Designing a nanobody against a DUF2188 domain-containing protein

The target is a DUF2188 domain-containing protein from Pseudomonadaceae.

Target sequence: MQAYFVIWSGEHCQYWMEDSYGYTSNINHAGFFSTDEAQQILSSAGADKQLELIEYQPNSLRLKLRDIRRSHV

Starting nanobody, numbered sequentially along the chain: QVQLQESGGGLVAAGGSLRLSCAASGNTDSIFFTGWYRQAPGKERELVASIVRGVGPDYADSVKGRFTISRDNAKNTVYLAMASLKPEDTAVYYCAAEAFADESLPPPEIDIKMYWGQGTQVTVSS

Predicted structure:
């Protein structure tokens, strides 16, 4: 089973939605991104975006979303 | 709060098919993951199929090509279509959902709740 990501924009103080639909402060509307999509975003994002990629791994024992931060100043 | 109700289990001959259902009620907008787990006697519970909101389904290798997970949004119901069943598929099958506890929290304050159904027995005879 693969991991997925939710993306937070520090620039906008909101979550990314899927499909270029924009931003939301409601996590129930946040997009989920595959590992491949997340890797592409990390390789191309500028530090001014202040992105935080929050990993979710499906697992029967998993109780919390892991915070995997990649930021540049 | 989220409640889950499974149905569709039973006894089936090897090579047969079954479709399990998992109906969700309550705060269903908060659900971002629904999965089918199974637990055979003497074994650990394992995830066999899952759907994450907005992303295509995923499967354990042991069931790929034989099981299909799908969702009917209008009914808030997730299905597991099981085909080409083997005796090794005999287990209690559990529906589970993961949901955000609060829709407004930013990182790192995100919290997730997990909800389980009571399970449904699938028995595959040779």
């Amino acid at each position: 089973m693969q991991a997925y990501f939710v993306i937070w924009s520090g620039e906008h103080c909101q979550y990314w939605m899927e499909d270029s639909y924009g931003y939301t402060s409601n996590i129930n509307h946040a997009g989920f991104f595959s590992t491949d999509e997340a890797q592409q975003i990390l390789s191309s994002a500028g530090a001014d975006k202040q992105l935080e990629l929050i990993e979710y791994q499906p697992n029967s024992l998993r109780l919390k979303l892991r915070d995997i931060r990649r930021s540049h100043v | 709060q989220v409640q889950l109700q499974e149905s569709g289990g039973g006894l089936v001959a090897a090579g047969g098919s079954l479709r399990l259902s998992c109906a969700a009620s309550g705060n269903t907008d908060s659900i971002f993951f629904t999965g089918w787990y199974r637990q055979a006697p003497g074994k650990e519970r394992e995830l066999v199929a899952s759907i994450v909101r907005g992303v295509g389904p995923d499967y354990a290798d042991s069931v790929k090509g034989r099981f299909t997970i799908s969702r009917d949004n209008a009914k808030n119901t997730v299905y597991l279509a099981m085909a080409s069943l083997k005796p090794e598929d005999t287990a209690v099958y559990y529906c589970a959902a993961e949901a955000f506890a609060d829709e407004s929290l930013p990182p790192p304050e995100i919290d997730i709740k997990m909800y389980w159904g009571q399970g449904t027995q699938v028995t595959v005879s040779s």

All structures and binding effects here are computed predictions, not laboratory measurements.

1. Should I expect V to K at position 55 to boost binding? This CDR2 valine rests against target Y4 and F32. Yes, a boost is predicted, and the mutation is carried forward. Lysine keeps those contacts, reaches target F33, hydrogen bonds to the backbone of target F32 and forms a salt bridge with target E37. Its long carbon chain probably stands in for valine while its charged tip finds polar partners.

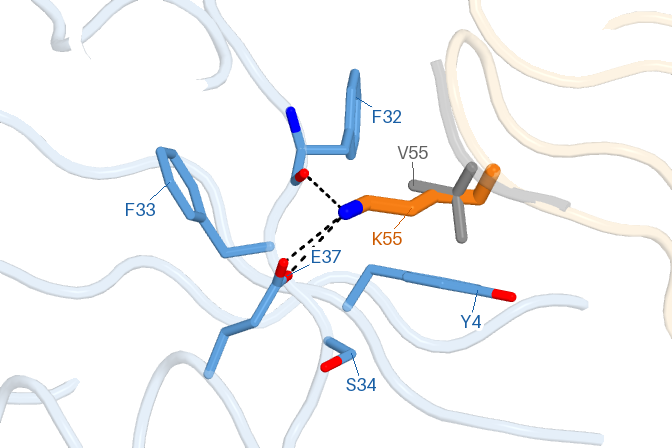
V to K at position 55 near target Y4, F32, F33 and E37, with the old side chain gray, the new one orange and target residues blue. Each close-up shows one of several predicted models, with close polar atoms joined by dashes; some don't hold up in repeat predictions, and the text doesn't count them.

2. Would one anticipate a drop in predicted binding with D to N at position 58? This CDR2 aspartate touches target M1 and hydrogen bonds to target Y4. No, comparable binding is expected, and the best design so far stands. Asparagine makes the same contacts, suggesting that the negative charge is dispensable.

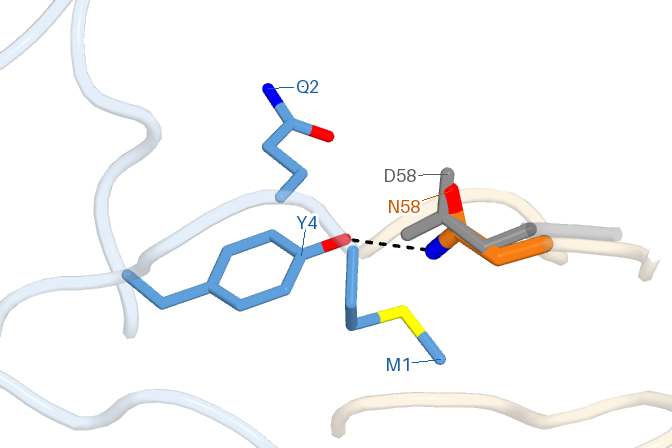
D to N at position 58, with target M1, Q2 and Y4.

3. Should I prioritize S to G at position 30, in CDR1, where serine only grazes target N28? There is no particular reason to: predicted binding is about unchanged, and serine stays. Glycine grazes the same residue, so the hydroxyl seems to contribute little.

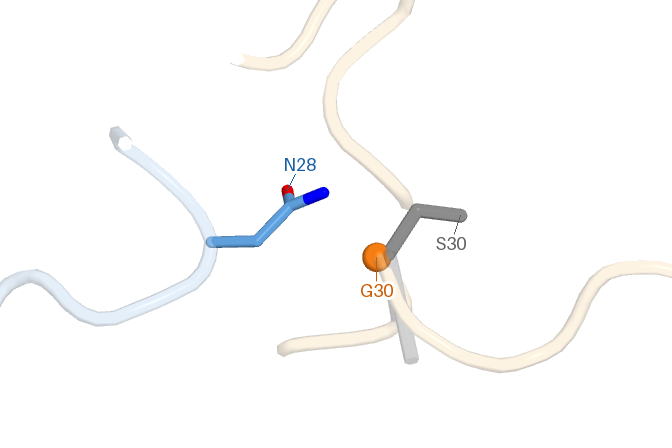
S to G at position 30, with target N28.

4. Briefly, what do F to R at position 32 and E to D at position 98 do to binding? The CDR1 phenylalanine lies against target F32 and Y56, and the CDR3 glutamate touches and hydrogen bonds to target Y56. The pair is predicted to impair binding severely and is dropped. No reliable bound arrangement emerges. Arginine may put a charge in an aromatic patch, and aspartate may be too short for the hydrogen bond, but their effects cannot be separated.

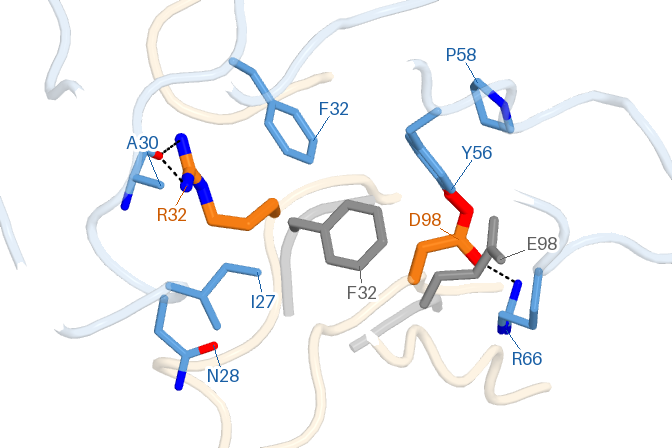
F to R at position 32 and E to D at position 98, with target residues including F32, Y56 and P58.

5. How does E to L at position 103 affect the bound state? This CDR3 glutamate touches target N26, and its backbone hydrogen bonds to that of target I27. The predicted stability is essentially unaltered, and the candidate is set aside. Leucine only brushes target I27, and binder I110 loses touch with target L63. These contacts appear to matter little in this design.

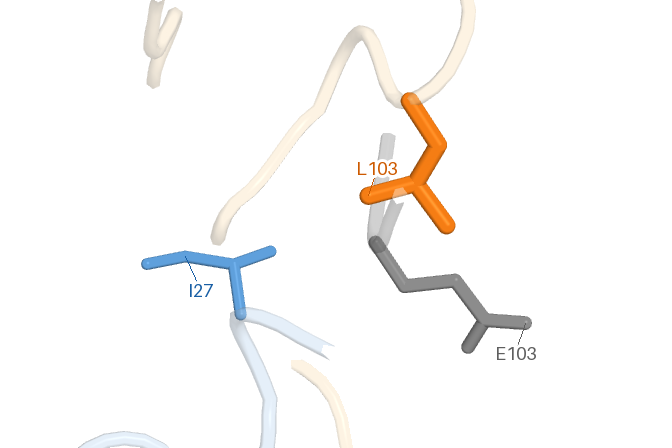
E to L at position 103 beside target I27, with the old binder laid onto the new pose.

6. What would you expect from E to Y at position 98 with P to F at position 107? Binder E98 hydrogen bonds to target Y56, while P107, also in CDR3, nestles against target W8, Y15 and I54. Binding is predicted to weaken, so neither is kept. Tyrosine touches target Y56 and L63 without the hydrogen bond, and phenylalanine adds target E52 to proline's partners. Meanwhile binder L105 and I110 lose target Y15, and binder P106 loses target W8. The larger rings may unsettle the loop.

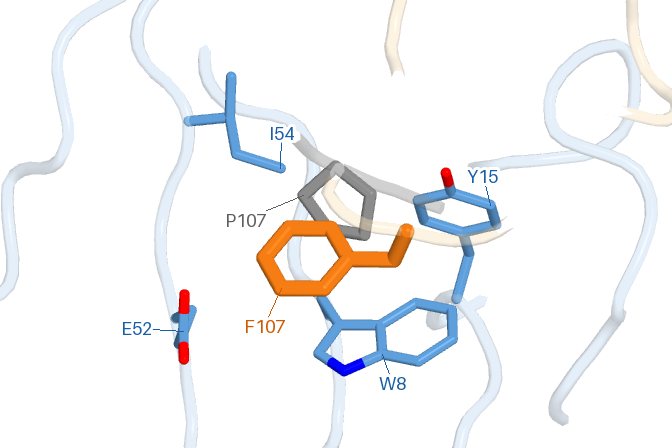
P to F at position 107, with target W8, Y15, E52 and I54.

7. Should I expect F to I at position 32 with E to Y at position 103 to boost binding? Binder F32 sits against target F32 and Y56, and binder E103 meets target N26 and the I27 backbone. Yes, a boost is predicted, and both are carried forward. Isoleucine keeps the aromatic partners, whereas tyrosine finds no lasting contact. Binder F33 trades target Y56 for M1 and N59, and framework Y37 reaches target N59, though binder L47 and R53 lose some contact. This resettling may help, but neither mutation can take the credit alone.

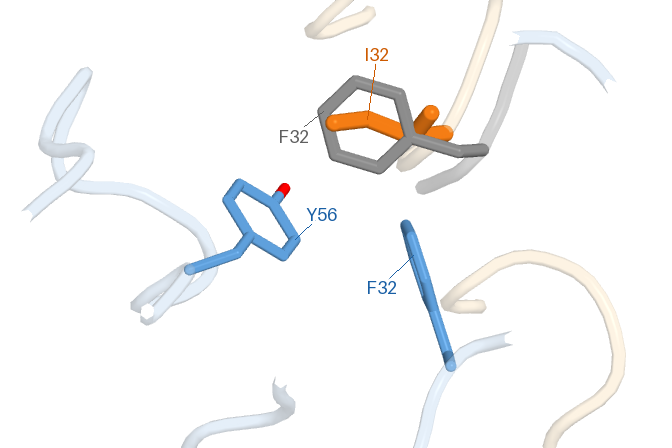
F to I at position 32, with target F32 and Y56.

8. Would one anticipate a drop in predicted binding with E to G at position 98 and L to F at position 105? Binder E98 now hydrogen bonds to target Y56 and the backbone of N59, S60 and L61, while L105 in CDR3 only skims target Y15. Yes, a large drop is expected, and both are discarded. The model cannot place this candidate with confidence. Removing the glutamate's hydrogen bonds is a plausible cause, although the added phenylalanine could contribute.

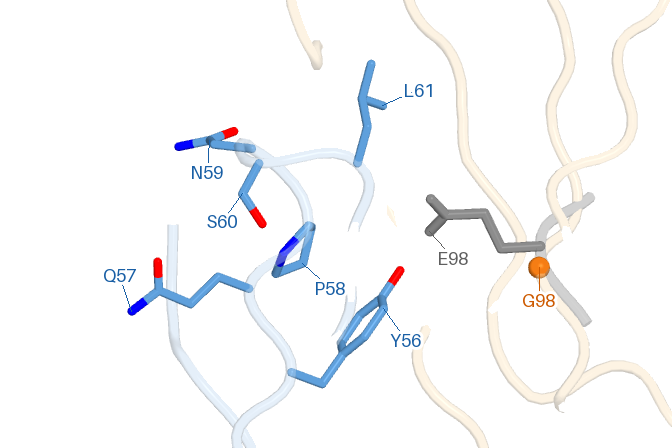
E to G at position 98, with target Y56 through L61.

9. Should I prioritize L to A at position 105 with P to K at position 106? In CDR3, the leucine has only a glancing contact with target Y15, and the proline leans on target W8. Yes, predicted binding rises, and this becomes the best design so far. The alanine's backbone hydrogen bonds to target Y15, and lysine keeps the W8 contact. Binder Y103 now touches target N26 and pairs backbones with I27, though binder E98 lies less closely against target Y56. Together, a smaller side chain and a freer backbone may let the loop settle better.

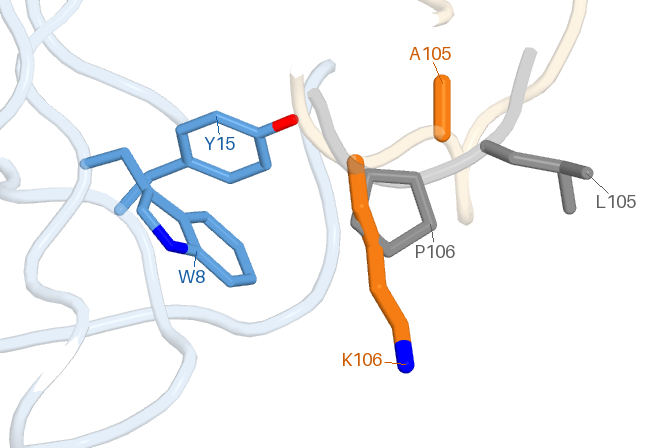
L to A at position 105 and P to K at position 106, with target W8 and Y15.

10. Briefly, what do I to F at position 32 and Y to G at position 103 do to binding? Binder I32 contacts target F32 and Y56, and binder Y103 contacts target N26 and the I27 backbone. They are predicted to impair it and are not kept. Phenylalanine has the same partners as isoleucine, and glycine keeps the backbone bond but loses N26. Binder F33 swings from target M1 to Y56, and binder Y37 loses target N59. Either that shift or glycine's flexibility could be responsible.

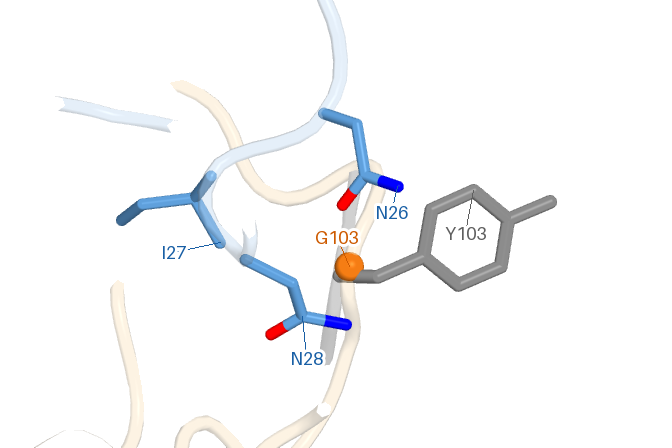
Y to G at position 103, with target N26, I27 and N28.

11. How do S to F at position 50 and I to V at position 110 affect the bound state? The CDR2 serine hardly reaches target M1, while the CDR3 isoleucine fits against target Y15, I27 and I54. The bound state is predicted to be greatly destabilised, and the pair is dropped. Phenylalanine meets target M1 and P58, and binder F33 loses M1. Valine retains only target I27. Crowding at 50, an underfilled hydrophobic patch at 110, or both may outweigh the contacts that binder R53 and K55 gain.

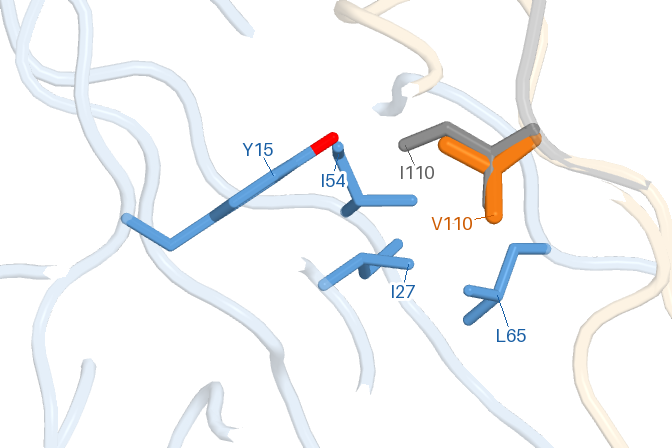
I to V at position 110, with target Y15, I27, I54 and L65.

12. What would you expect from I to F at position 32 with K to P at position 106? The isoleucine touches target F32 and Y56, and the lysine touches target W8. Binding is predicted to weaken greatly, so both reversions are discarded. The restored residues keep those partners, so direct contacts do not explain the loss. Binder F33 again moves from target M1 to Y56, binder V52 loses target P58, and binder E98 loses its bond to the target N59 backbone. The recurring shift suggests that isoleucine seats the binder better, though proline may share the blame.

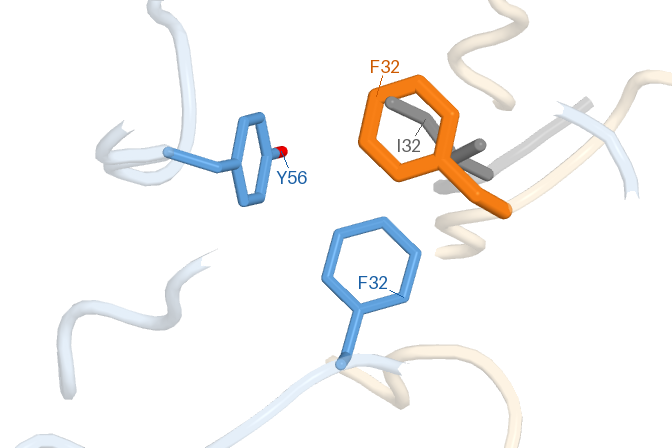
I to F at position 32, with target F32 and Y56.

13. Should I expect I to Y at position 110, where isoleucine lies against target Y15, I27 and I54, to boost binding? No, a steep decline is predicted, and isoleucine stays. Tyrosine keeps only target I27, and the binder shifts, pulling its V52 from target F32 and its Y103 from target N26 and I27. The patch probably needs a close aliphatic fit that a large ring cannot provide.

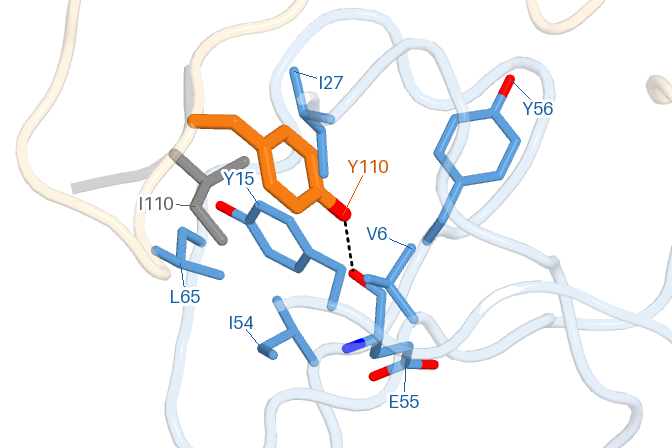
I to Y at position 110, with target residues including Y15, I27 and I54.

14. Would one anticipate a drop in predicted binding with D to F at position 58 and Y to R at position 103? Binder D58 now just brushes target M1, and binder Y103 meets target N26 and the I27 backbone. No, comparable binding is expected, and the best design so far stands. Phenylalanine settles against target M1 while binder F33 loses it, perhaps an even trade. Arginine reproduces tyrosine's contacts, as befits a hydrogen bond made by the backbone.

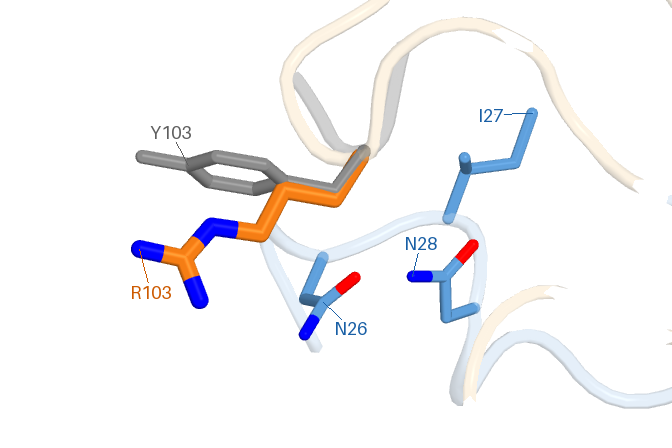
Y to R at position 103, with target N26, I27 and N28.

15. Should I prioritize I to T at position 32, where isoleucine rests against target F32 and Y56? No, predicted binding falls sharply, and isoleucine stays. The candidate has no dependable docked position. Threonine is branched like isoleucine but smaller and polar, so this aromatic patch likely needs more hydrophobic surface.

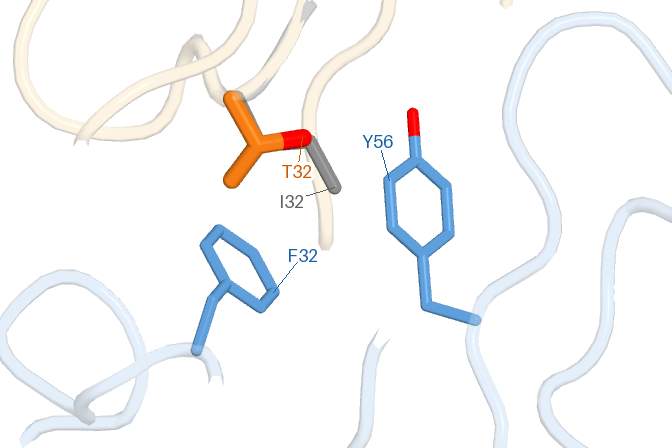
I to T at position 32 beside target F32 and Y56, with the variant laid onto the earlier design's pose.

16. Briefly, what do D to R at position 111 and I to T at position 112 do to binding? In CDR3, the aspartate grazes target L63 and the isoleucine sits against target Y56 and L63. They are predicted to impair it, and neither is kept. Arginine finds no steady partner, and threonine only skims target L65 and R66. The binder shifts, loosening its hold on target N59. Lost hydrophobic contact is a plausible cause, but the charge reversal may also matter.

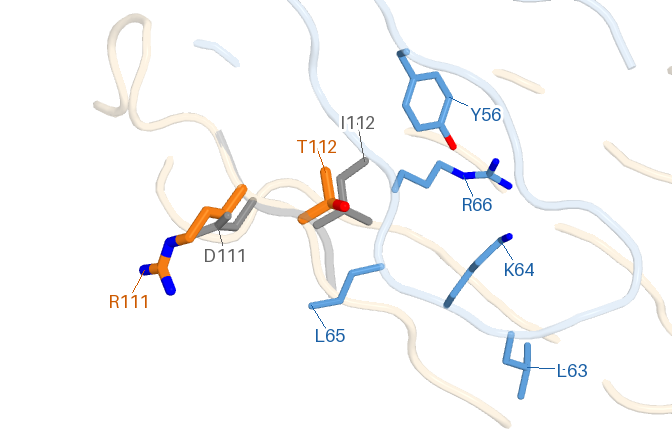
D to R at position 111 and I to T at position 112, with target Y56 and L63 through R66.

17. How does S to R at position 50, where serine scarcely reaches target M1, affect the bound state? It is predicted to be greatly destabilised, and serine stays. Arginine touches target M1 and P58 and hydrogen bonds to the Q2 backbone, but the binder shifts. Its F33, L47 and V52 lose target M1, N59 and P58, respectively. As with phenylalanine here, a large side chain seems to win contacts at its neighbours' expense.

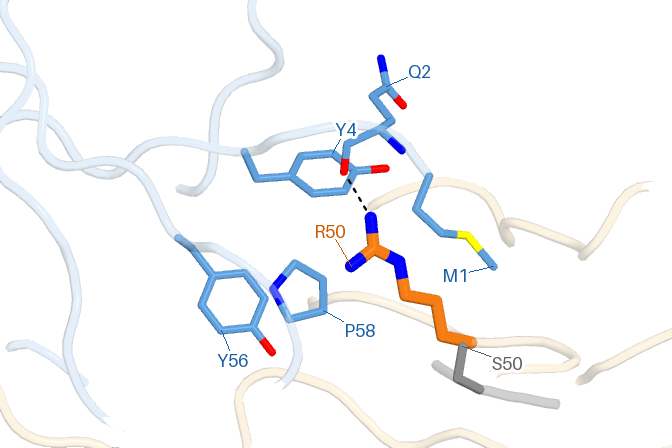
S to R at position 50, with target M1, Q2, Y4, Y56 and P58.

The best design overall is candidate 9, predicted to bind far better than the start, with a confidently modelled interface. It carries F to I at position 32, V to K at position 55, E to Y at position 103, L to A at position 105 and P to K at position 106.

Final sequence: QVQLQESGGGLVAAGGSLRLSCAASGNTDSIIFTGWYRQAPGKERELVASIVRGKGPDYADSVKGRFTISRDNAKNTVYLAMASLKPEDTAVYYCAAEAFADYSAKPPEIDIKMYWGQGTQVTVSS

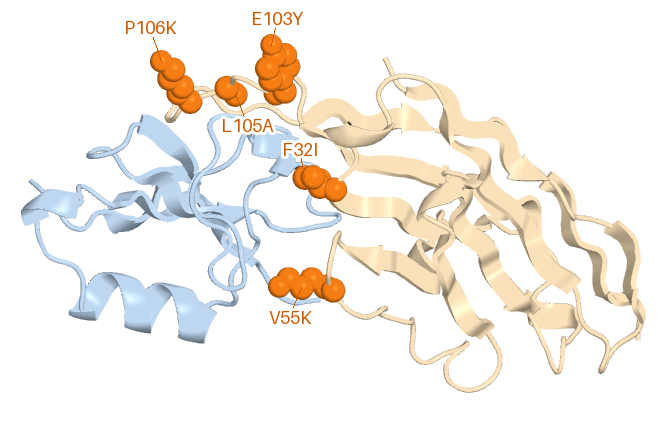
The whole final complex, with the target pale blue, the binder pale orange and side chains that differ from the start as orange spheres.

Against this target, the predictions favor well-fitted hydrophobic side chains: isoleucine at binder position 32 against target F32 and Y56, and isoleucine at 110 against target Y15, I27 and I54. Binder P107 and I112 seem worth keeping, though each was changed only in a pair. Binder F33, V52 and F100 supply further nonpolar contact but were never varied.

Among polar residues, the predictions favor lysine at 55, which in the final model lies along target Y4 and F32 and forms its salt bridge with E18. Glutamate at 98 hydrogen bonds to target Y56 and the N59 backbone, and every pair replacing it fares worse. Alanine at 105 and lysine at 106 are favored together, beside target Y15 and W8. Positions 30, 58 and 103 look more tolerant, although glycine at 103 is doubtful.

The predictions disfavor polar residues at 32, bulky ones at 50, and a large ring, or possibly a shorter side chain, at 110. A new contact is worth little if it displaces those around it.